Reshaping a nanobody interface against a Lacal_2735 family protein

The target, a Lacal_2735 family protein from Flavobacteriia: MSRINQLQRYREHLEERYRKLVERANDYKYEDECKSDRSAFKAMRILEKLNKVRYLDKDFSNTTM

The starting binder, a nanobody: QVQLQESGGGLVQAGGSLRLSCAAAGRGFSINAMGWFRQAPGKEREFVGTMTWRRGSTYYADSVKGRFIISRDNAKNTVYLQMNSLKPEDTAVYYCAAVYRDLSTGEIDYYWGQGTQVTVSS

Computed backbone of the complex, before any changes:
């Protein structure tokens, strides 16, 4: 599997995890504030990982002309 | 859809202070967290801190703990970053980020601001 395909699969995994965390944050919004906020915090930290994947993907997919 | 508008960047001397703002504009969304990232030239974008929306809990990167304070104005969907005791290594483009849900579609999404430059001179 190419390095670019591995990065794309990892990005898709991160996006799926992000969606599940935000769903959980909203499901617990009024039931358990701590759990809701913890899930939202984890979702925010996924964004850092997604940005790193974009940085690495750009490096490998370099389209410098 | 949400739109983030960052402001407050500029040039400041080491030891000084600066306050950044990020307003989430639009209607029909529910914010779960807002936060700040930064990117210095030639470096990856790194986490600075976040505020979660339900309880207003704050979380900071170790490099800024005790110097940076995140606050919010719920009525304006605005988060602030008070940066104190600034150091030259804090020089970066600062990006606002929001984790949110679209109330009309139920879609879960995120958005990055365009960034605001902070330059700390010695």
């Amino acid at each position: 599997m190419s390095r670019i395909n591995q990065l794309q699969r990892y990005r898709e995994h991160l996006e799926e995890r992000y969606r599940k965390l935000v769903e959980r944050a909203n499901d617990y919004k009024y039931e358990d504030e701590c759990k809701s906020d913890r899930s939202a915090f984890k979702a925010m930290r996924i964004l850092e990982k997604l940005n790193k994947v974009r940085y690495l993907d750009k490096d490998f997919s370099n389209t410098t002309m | 859809q949400v739109q983030l508008q960052e402001s407050g960047g500029g040039l400041v001397q080491a030891g000084g202070s600066l306050r950044l703002s990020c307003a989430a504009a639009g209607r029909g969304f529910s914010i779960n967290a807002m936060g700040w990232f930064r990117q210095a030239p030639g470096k990856e974008r790194e986490f600075v801190g976040t505020m979660t929306w339900r309880r207003g809990s704050t979380y900071y990167a170790d490099s800024v703990k005790g110097r940076f304070i995140i606050s919010r104005d719920n009525a304006k969907n605005t988060v602030y970053l008070q940066m104190n005791s600034l150091k030259p290594e804090d020089t970066a483009v600062y990006y606002c980020a929001a984790v949110y849900r679209d109330l009309s579609t139920g879609e879960i999404d995120y958005y990055w601001g365009q960034g605001t430059q902070v330059t700390v001179s010695s």

The site lay on the target's helices. Tyr18, Val22, Ala40, Phe41, Ala43, Met44 and Leu47 formed a largely hydrophobic patch, bordered by polar residues including Asn26, Lys29, Glu33 and Asp37. The binder met it with all three CDR loops and part of its framework. Numbering here runs sequentially along each chain and follows no antibody scheme. Every structure and binding outcome was a prediction, with no experimental measurement behind it.

Each round applied a set of swaps to the best binder so far, called the reference, and was compared with it.

Round 1 tried p.Ser30Ile/p.Tyr59His. Binder Ser30, in CDR1, had hydrogen-bonded to target Lys29, and Tyr59, in CDR2, had rested against target Phe41. Predicted affinity was essentially unchanged, so the starting design remained the reference. Isoleucine gave up the hydrogen bond while histidine kept the ring contact, suggesting that the bond mattered little.

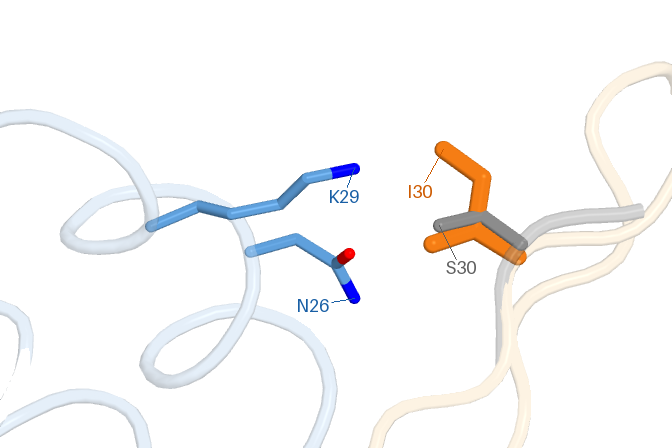
The p.Ser30Ile swap beside target Asn26 and Lys29, with the old side chain gray, the new one orange and target residues blue. Each close-up shows one of several predicted models, with close polar atoms joined by dashes; the text goes by what most predictions agree on, which may be fewer bonds.

Round 2 introduced p.Thr50Arg/p.Arg55Leu/p.Val99Leu. In CDR2, Thr50 had contacted target Phe41 and Met44, and Arg55 had formed a salt bridge with target Glu33. In CDR3, Val99 had nestled among target Tyr18, Val22, Ala43 and Met44. Predicted affinity was much lower, and no reliable binding arrangement emerged. Placing a long, charged arginine against hydrophobic residues was one plausible cause.

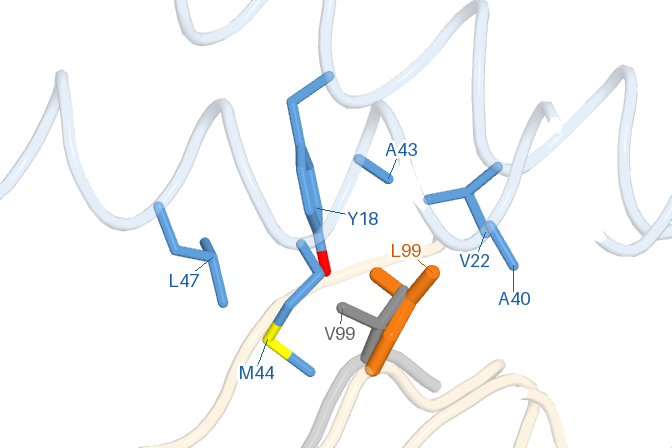
The p.Val99Leu swap, overlaid on the reference pose, near target Tyr18, Val22 and Met44.

Round 3 combined p.Thr50Ile/p.Gly56Ala/p.Ala97Ile. Binder Thr50 had lain against target Phe41 and Met44, while Gly56 had grazed target Asp37, and Ala97 target Met44 and Leu47. The predicted effect was strongly negative, and the binder could not be placed with confidence. The added bulk may have exceeded the available room.

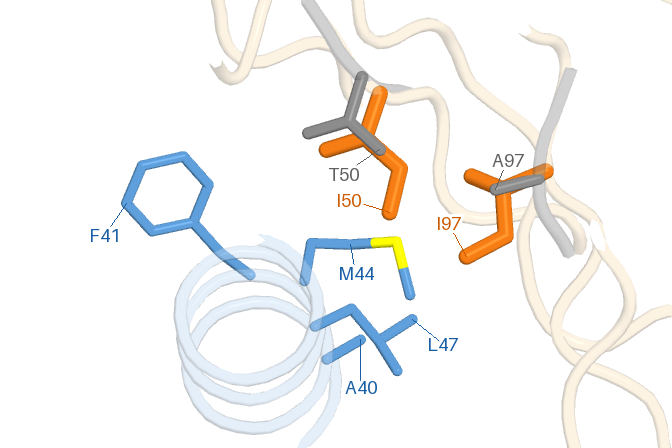
The p.Thr50Ile/p.Ala97Ile swaps with target Ala40, Phe41, Met44 and Leu47.

In round 4, p.Ala33Phe/p.Ser57Asp replaced a CDR1 alanine seated on target Ala40 and a CDR2 serine that skimmed target Asp37. The pair was predicted to weaken binding greatly. No dependable complex was obtained, but a phenyl ring probably fitted poorly where a methyl group had already reached the target.

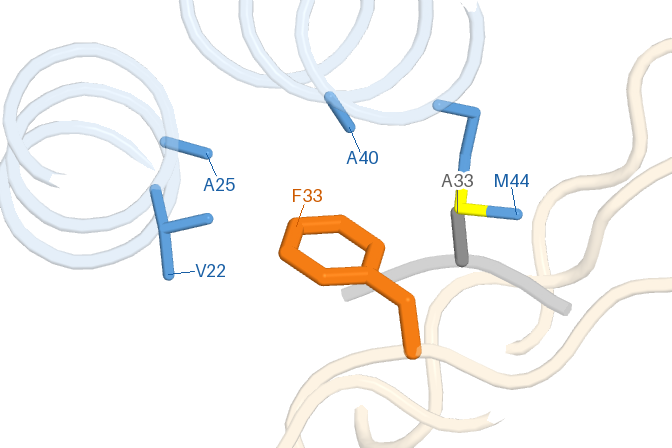
The p.Ala33Phe swap among target Val22, Ala25, Ala40 and Met44.

Round 5 changed CDR3 with p.Ile108Trp/p.Asp109Tyr/p.Tyr110Phe. Ile108 had covered target Tyr18, Arg19, Val22 and Glu23, and the backbone of Asp109 had hydrogen-bonded to target Tyr18. Tyr110 had touched target Tyr18, Leu47 and Leu50 and hydrogen-bonded to the target's Arg54. Predicted affinity was far lower, with the binding geometry unresolved. The new rings may have crowded the loop.

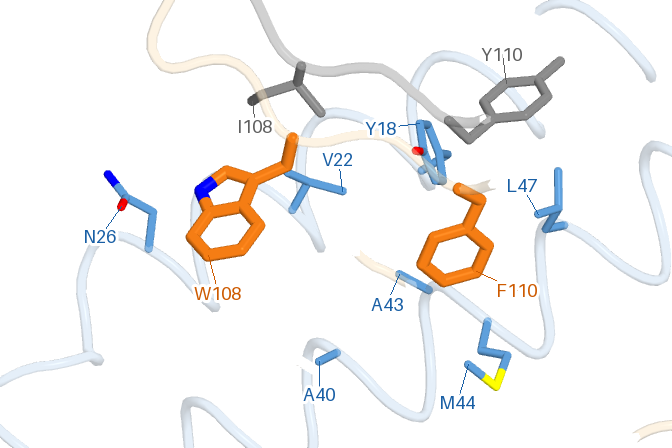
The p.Ile108Trp/p.Tyr110Phe swaps near target Tyr18, Val22 and Leu47.

Round 6 tested p.Arg54Ser/p.Val99Leu. The binder's Arg54, in CDR2, had lain along target Lys29, Tyr30 and Glu33, pairing its charge with the glutamate, while Val99 had occupied the hydrophobic patch. The predicted effect was negative. Ser54 retained hydrogen bonds to target Lys29 and Asp37 but lost the packing and salt bridge. Leu99 reached target Ala40 and Leu47 and left Val22, while binder Ala33 lost its hold on Ala40. The larger leucine may have disturbed the fit, though either swap could have contributed.

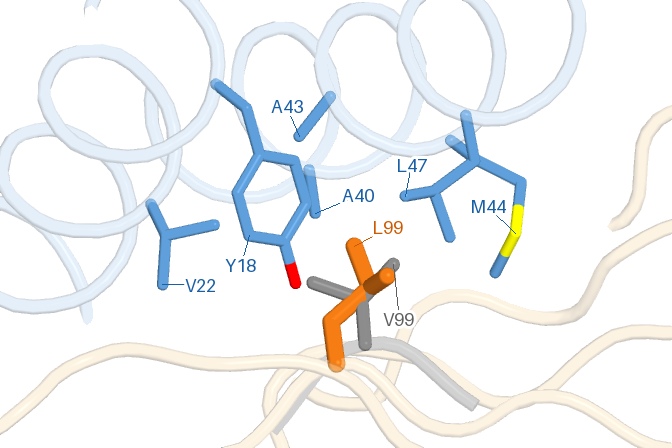
The p.Val99Leu swap amid target Tyr18, Val22, Ala40, Ala43, Met44 and Leu47.

Round 7 applied p.Gly35Leu/p.Trp53Arg/p.Ala98Leu, one swap in each CDR. The old residues had only brushed target Met44, Asp37 and Tyr18, respectively. Binding was predicted to weaken sharply, and the model gave no trustworthy placement. These residues may have supported the binder's own shape despite their faint target contacts.

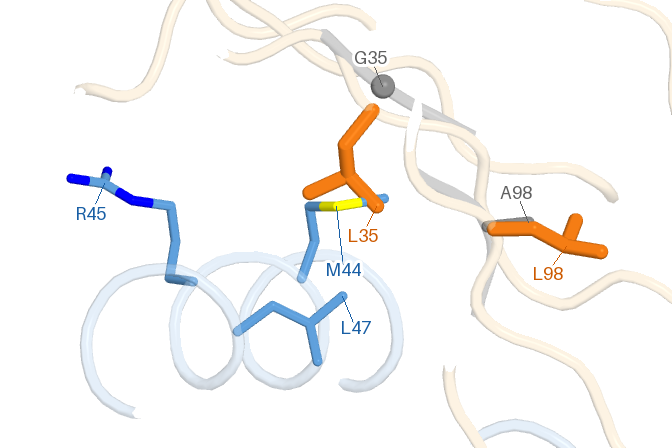
The p.Gly35Leu/p.Ala98Leu swaps, overlaid on the reference pose, with target Met44, Arg45 and Leu47.

Round 8 paired p.Asn32Leu/p.Arg54Glu. Binder Asn32, in CDR1, had hydrogen-bonded to target Asn26, and Arg54 had held its salt bridge to target Glu33. Predicted affinity was much lower. Leu32 touched target Val22, and Glu54 formed a salt bridge with target Lys29, which lost its bond to binder Ser30. The new charge pair apparently could not offset the lost polar contacts.

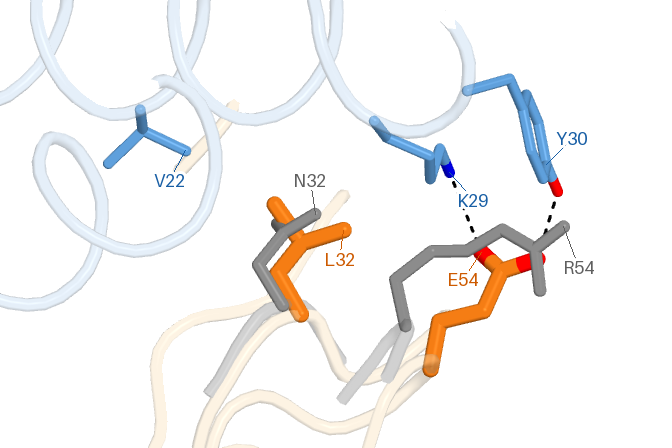
The p.Asn32Leu/p.Arg54Glu swaps near target Val22, Lys29 and Tyr30, with the old binder overlaid on the new pose.

Round 9 used p.Thr50Leu/p.Ala97Ile, replacing the threonine on target Phe41 and Met44 and the alanine near Met44 and Leu47. The predicted effect was strongly negative, leaving the complex uncertain. This echoed round 3 without altering binder Gly56, suggesting that at least one of these two positions had little spare room.

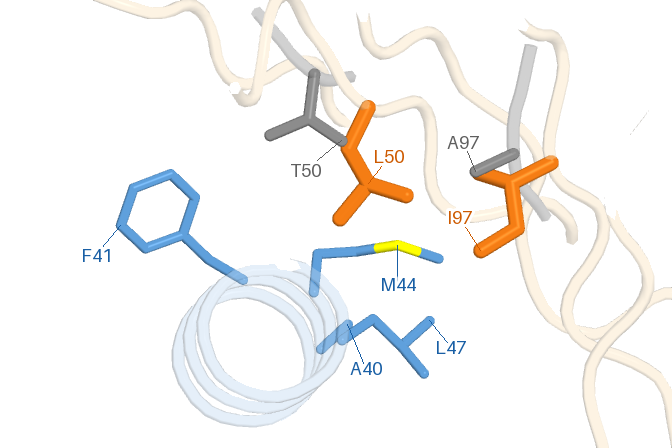
The p.Thr50Leu/p.Ala97Ile swaps facing target Ala40, Phe41, Met44 and Leu47.

Round 10 tried p.Ile108His/p.Tyr110His. Both old CDR3 residues had contacted target Tyr18, with the isoleucine extending to Arg19, Val22 and Glu23 and the tyrosine to Leu47, Leu50 and Arg54. Predicted affinity was higher, and this design became the reference. His108 only grazed target Glu15 and Arg19, His110 had no consistent partner, and binder Asp109 lost its backbone bond. However, binder Tyr111 now met target Tyr18 and Leu47, and Trp112 met target Asn51. The gain may therefore have come from the loop settling differently.

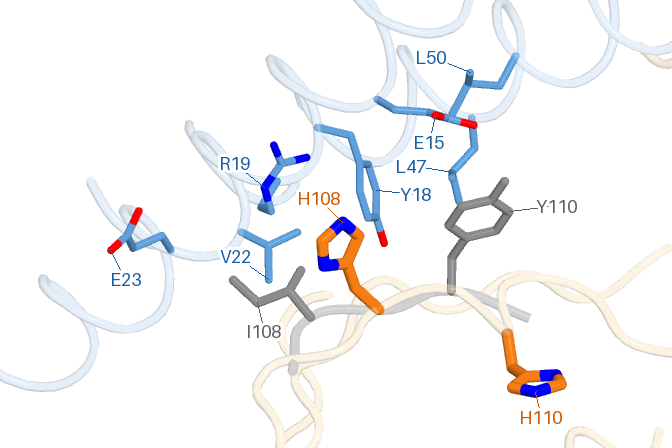
The p.Ile108His/p.Tyr110His swaps near target Glu15, Tyr18, Arg19 and Leu47.

Round 11 introduced p.Tyr59Trp/p.Asp102Ser/p.Tyr111Ser. Binder Tyr59 had leaned on target Phe41, Asp102 in CDR3 had lacked a stable contact, and Tyr111 had touched target Tyr18 and Leu47. The set was predicted to strengthen binding and was carried forward. Trp59 stayed on target Phe41, and neither serine engaged the target steadily. Binder Val99 and His108 gained contact with target Val22, and Arg55 regained its salt bridge to target Glu33, although Ala33 eased off target Ala40. Better seating of neighboring residues was a possible explanation.

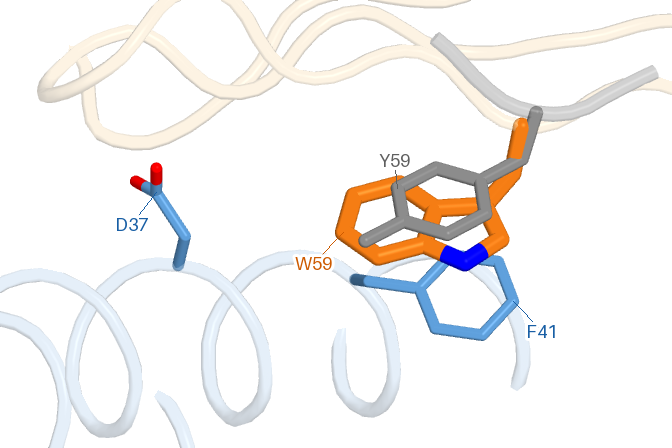
The p.Tyr59Trp swap beside target Asp37 and Phe41.

In round 12 came p.Ala33Leu/p.Thr52Ser. Binder Ala33 had lightly touched target Ala40 and Met44, while Thr52, in CDR2, had hydrogen-bonded to target Asp37 and pressed against it and Phe41. Predicted affinity was far lower, with no credible pose. Leucine may have crowded the interface, while serine lacked a methyl group that probably helped threonine pack.

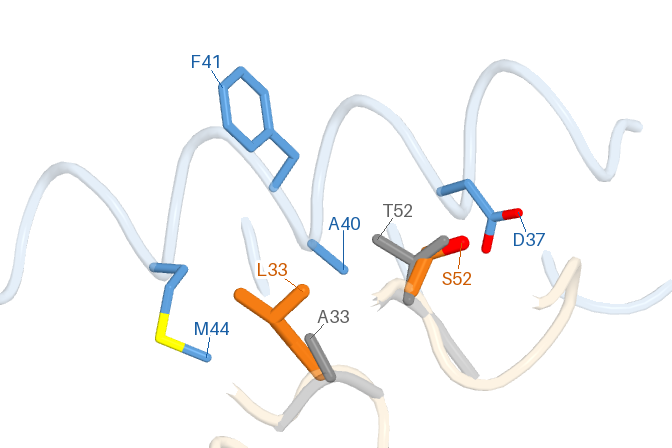
The p.Ala33Leu/p.Thr52Ser swaps, overlaid on the reference pose, with target Asp37, Ala40, Phe41 and Met44.

Round 13 combined p.Ala33Val/p.Arg54Ser/p.Val99Phe. Binder Ala33 had sat near target Ala40, Arg54 along target Lys29, Tyr30 and Glu33, and Val99 in the hydrophobic patch. A large negative effect was predicted, and the binder's position was uncertain. Enlarging two side chains that faced the same patch may have prevented a close approach.

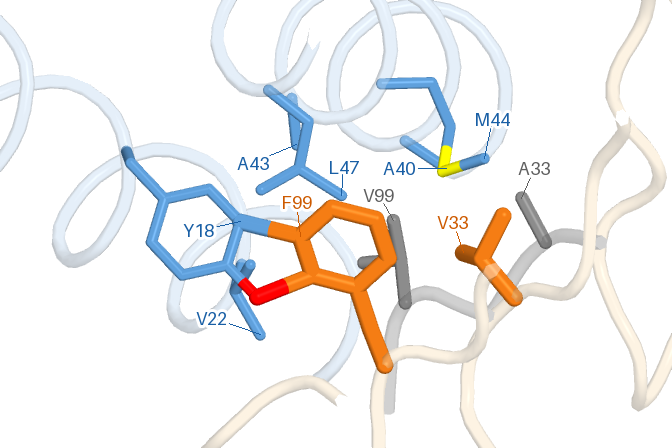
The p.Ala33Val/p.Val99Phe swaps near target Val22, Ala40, Ala43 and Met44.

Round 14 tested p.Ser30Ala/p.Arg54Ala/p.Trp59Tyr. Binder Ser30 and Arg54 had both hydrogen-bonded to target Lys29, Arg54 had also paired with target Glu33, and Trp59 had contacted target Phe41. The predicted effect was positive, making this the new reference. Ala30 only brushed target Asn26 and Lys29, and the restored Tyr59 kept the ring contact. Ala54 still touched target Glu33 and held its backbone bond to Asp37. Binder Thr52 gained packing against target Ala40, and Ser57 against target Asp37, so a closer CDR2 fit may have outweighed the lost polar bonds.

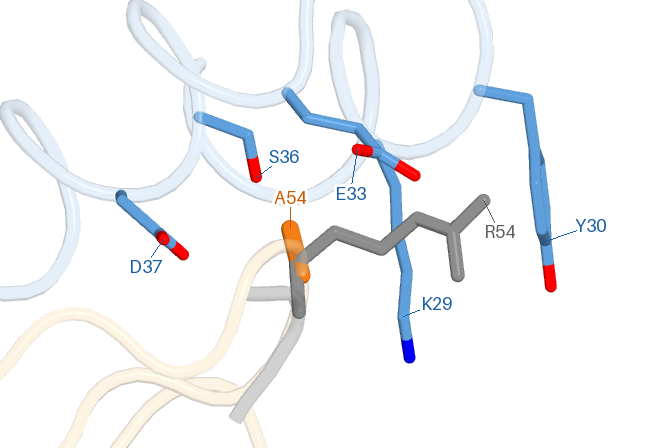
The p.Arg54Ala swap with target Lys29, Tyr30, Glu33 and Asp37.

Round 15 applied p.Asn32Ile/p.Trp53Arg. Binder Asn32 had touched target Ala25 and hydrogen-bonded to Asn26, while Trp53 had skimmed target Asp37. Predicted affinity was much lower. Ile32 contacted target Asn26 and Ala40 without that bond, and Arg53 formed no salt bridge with nearby target Asp37. Binder Thr52 also slipped off target Phe41, and Val99 off target Ala43. As in round 8, losing the asparagine's amide was a plausible cause.

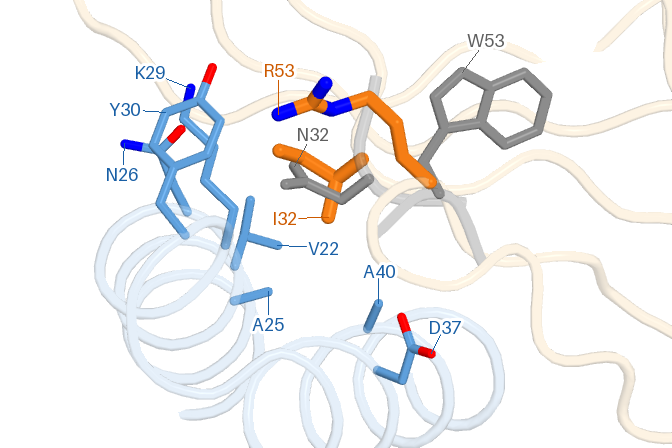
The p.Asn32Ile/p.Trp53Arg swaps near target Ala25, Asn26, Asp37 and Ala40.

Round 16 brought p.Ala54Val/p.Ser57Asp/p.Asp109Asn. Binder Ala54 had touched target Glu33, both it and Ser57 had hydrogen-bonded to target Asp37, and Asp109 had recovered its backbone bond to target Tyr18. The predicted effect was about neutral, and the reference stayed. Val54 added packing against target Asp37, while Asp57 put a like charge beside it, so gain and penalty may have cancelled. Both backbone bonds survived the change of side chains.

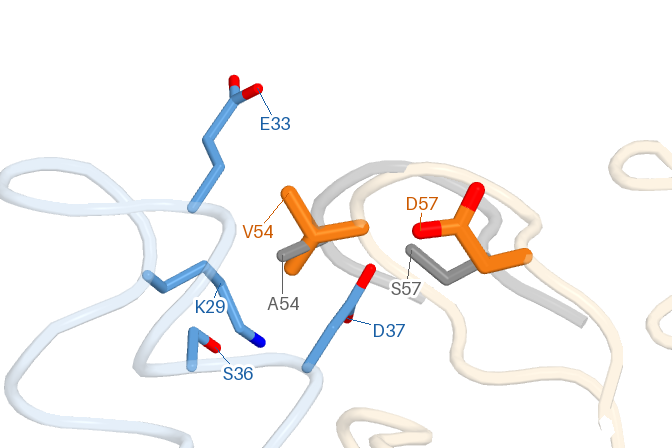
The p.Ala54Val/p.Ser57Asp swaps beside target Lys29, Glu33, Ser36 and Asp37.

Round 17 tried p.Thr50Glu/p.Ser57Arg, replacing the threonine against target Phe41 and Met44 and the serine bonded to target Asp37. The pair was predicted to weaken binding greatly. Both new residues kept those neighbors, but Arg57 made no hydrogen bond or salt bridge, and the framework lost contacts with target Phe41 and Tyr55. Burying glutamate's charge against a hydrophobic surface was probably costly.

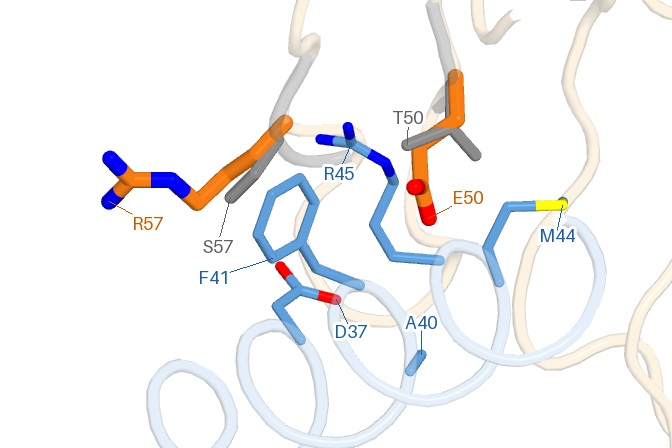
The p.Thr50Glu/p.Ser57Arg swaps with target Asp37, Phe41 and Met44.

Round 18 introduced p.Gly35Tyr/p.Val99Met/p.Tyr100Lys. Binder Gly35 had grazed target Met44, Val99 had sat in the hydrophobic patch, and Tyr100 had brushed target Tyr18 and Val22. Predicted affinity was far lower, and no arrangement was reliable enough to read contacts from. Extra bulk at binder positions 35 and 99 may have obstructed the fit.

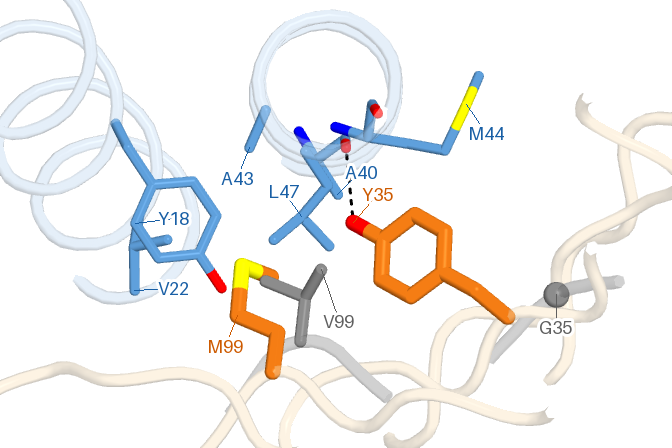
The p.Gly35Tyr/p.Val99Met swaps near target Tyr18, Val22, Met44 and Leu47.

Round 19 paired p.Asn32Leu/p.Val99Phe. Binder Asn32 had engaged target Ala25 and Asn26, and Val99 target Tyr18, Val22, Ala43 and Met44. The predicted effect was strongly negative, without a convincing complex. A missing hydrogen bond, an oversized ring or both could have been responsible.

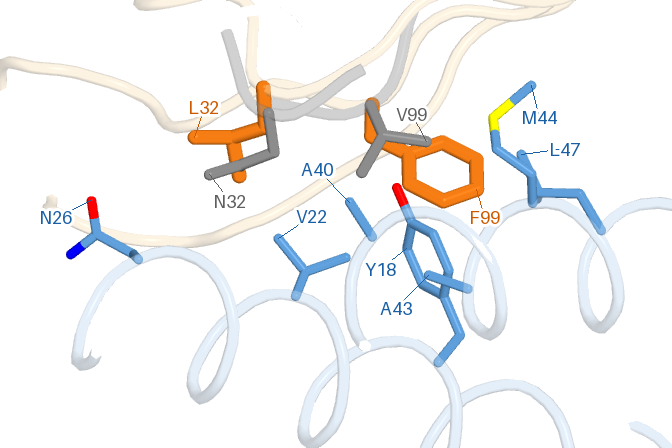
The p.Asn32Leu/p.Val99Phe swaps among target Tyr18, Val22, Asn26 and Met44.

The best design overall was the reference from round 14: QVQLQESGGGLVQAGGSLRLSCAAAGRGFAINAMGWFRQAPGKEREFVGTMTWARGSTYYADSVKGRFIISRDNAKNTVYLQMNSLKPEDTAVYYCAAVYRSLSTGEHDHSWGQGTQVTVSS

It carried p.Ser30Ala/p.Arg54Ala/p.Asp102Ser/p.Ile108His/p.Tyr110His/p.Tyr111Ser. Its predicted affinity was much higher than that of the start, and its interface was modelled with confidence. By then, binder His108 lay against target Arg19, Val22 and Glu23, and His110 against target Leu47.

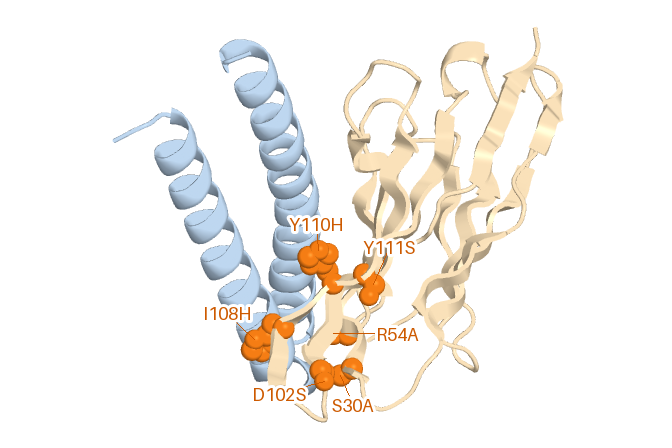
The whole final complex, with the target pale blue, the binder pale orange and side chains that differ from the start as orange spheres.

Against this target, the predictions favored compact, uncharged binder residues over the hydrophobic patch: Thr50 on target Phe41 and Met44, and Val99 among target Tyr18, Val22, Ala43 and Met44. They also favored keeping the amide of Asn32 opposite target Asn26 and the hydroxyl of Thr52 opposite target Asp37. Binder position 59 accepted several aromatic rings against target Phe41, while framework Phe37, Glu44, Arg45 and Phe47 covered the target from Phe41 to Tyr55. Around that core, the favored combinations had alanines at binder positions 30 and 54, histidines at 108 and 110, and serines at 102 and 111, even at the cost of some polar bonds.

The predictions disfavored designs that enlarged binder positions 33, 35, 97 or 99, put bulk or charge at 50, or made 32 hydrophobic. Because swaps always came in groups, these preferences remained inferences, but together they pointed to a compact center, preserved hydrogen bonds to target Asn26 and Asp37, and further changes sought at the edges.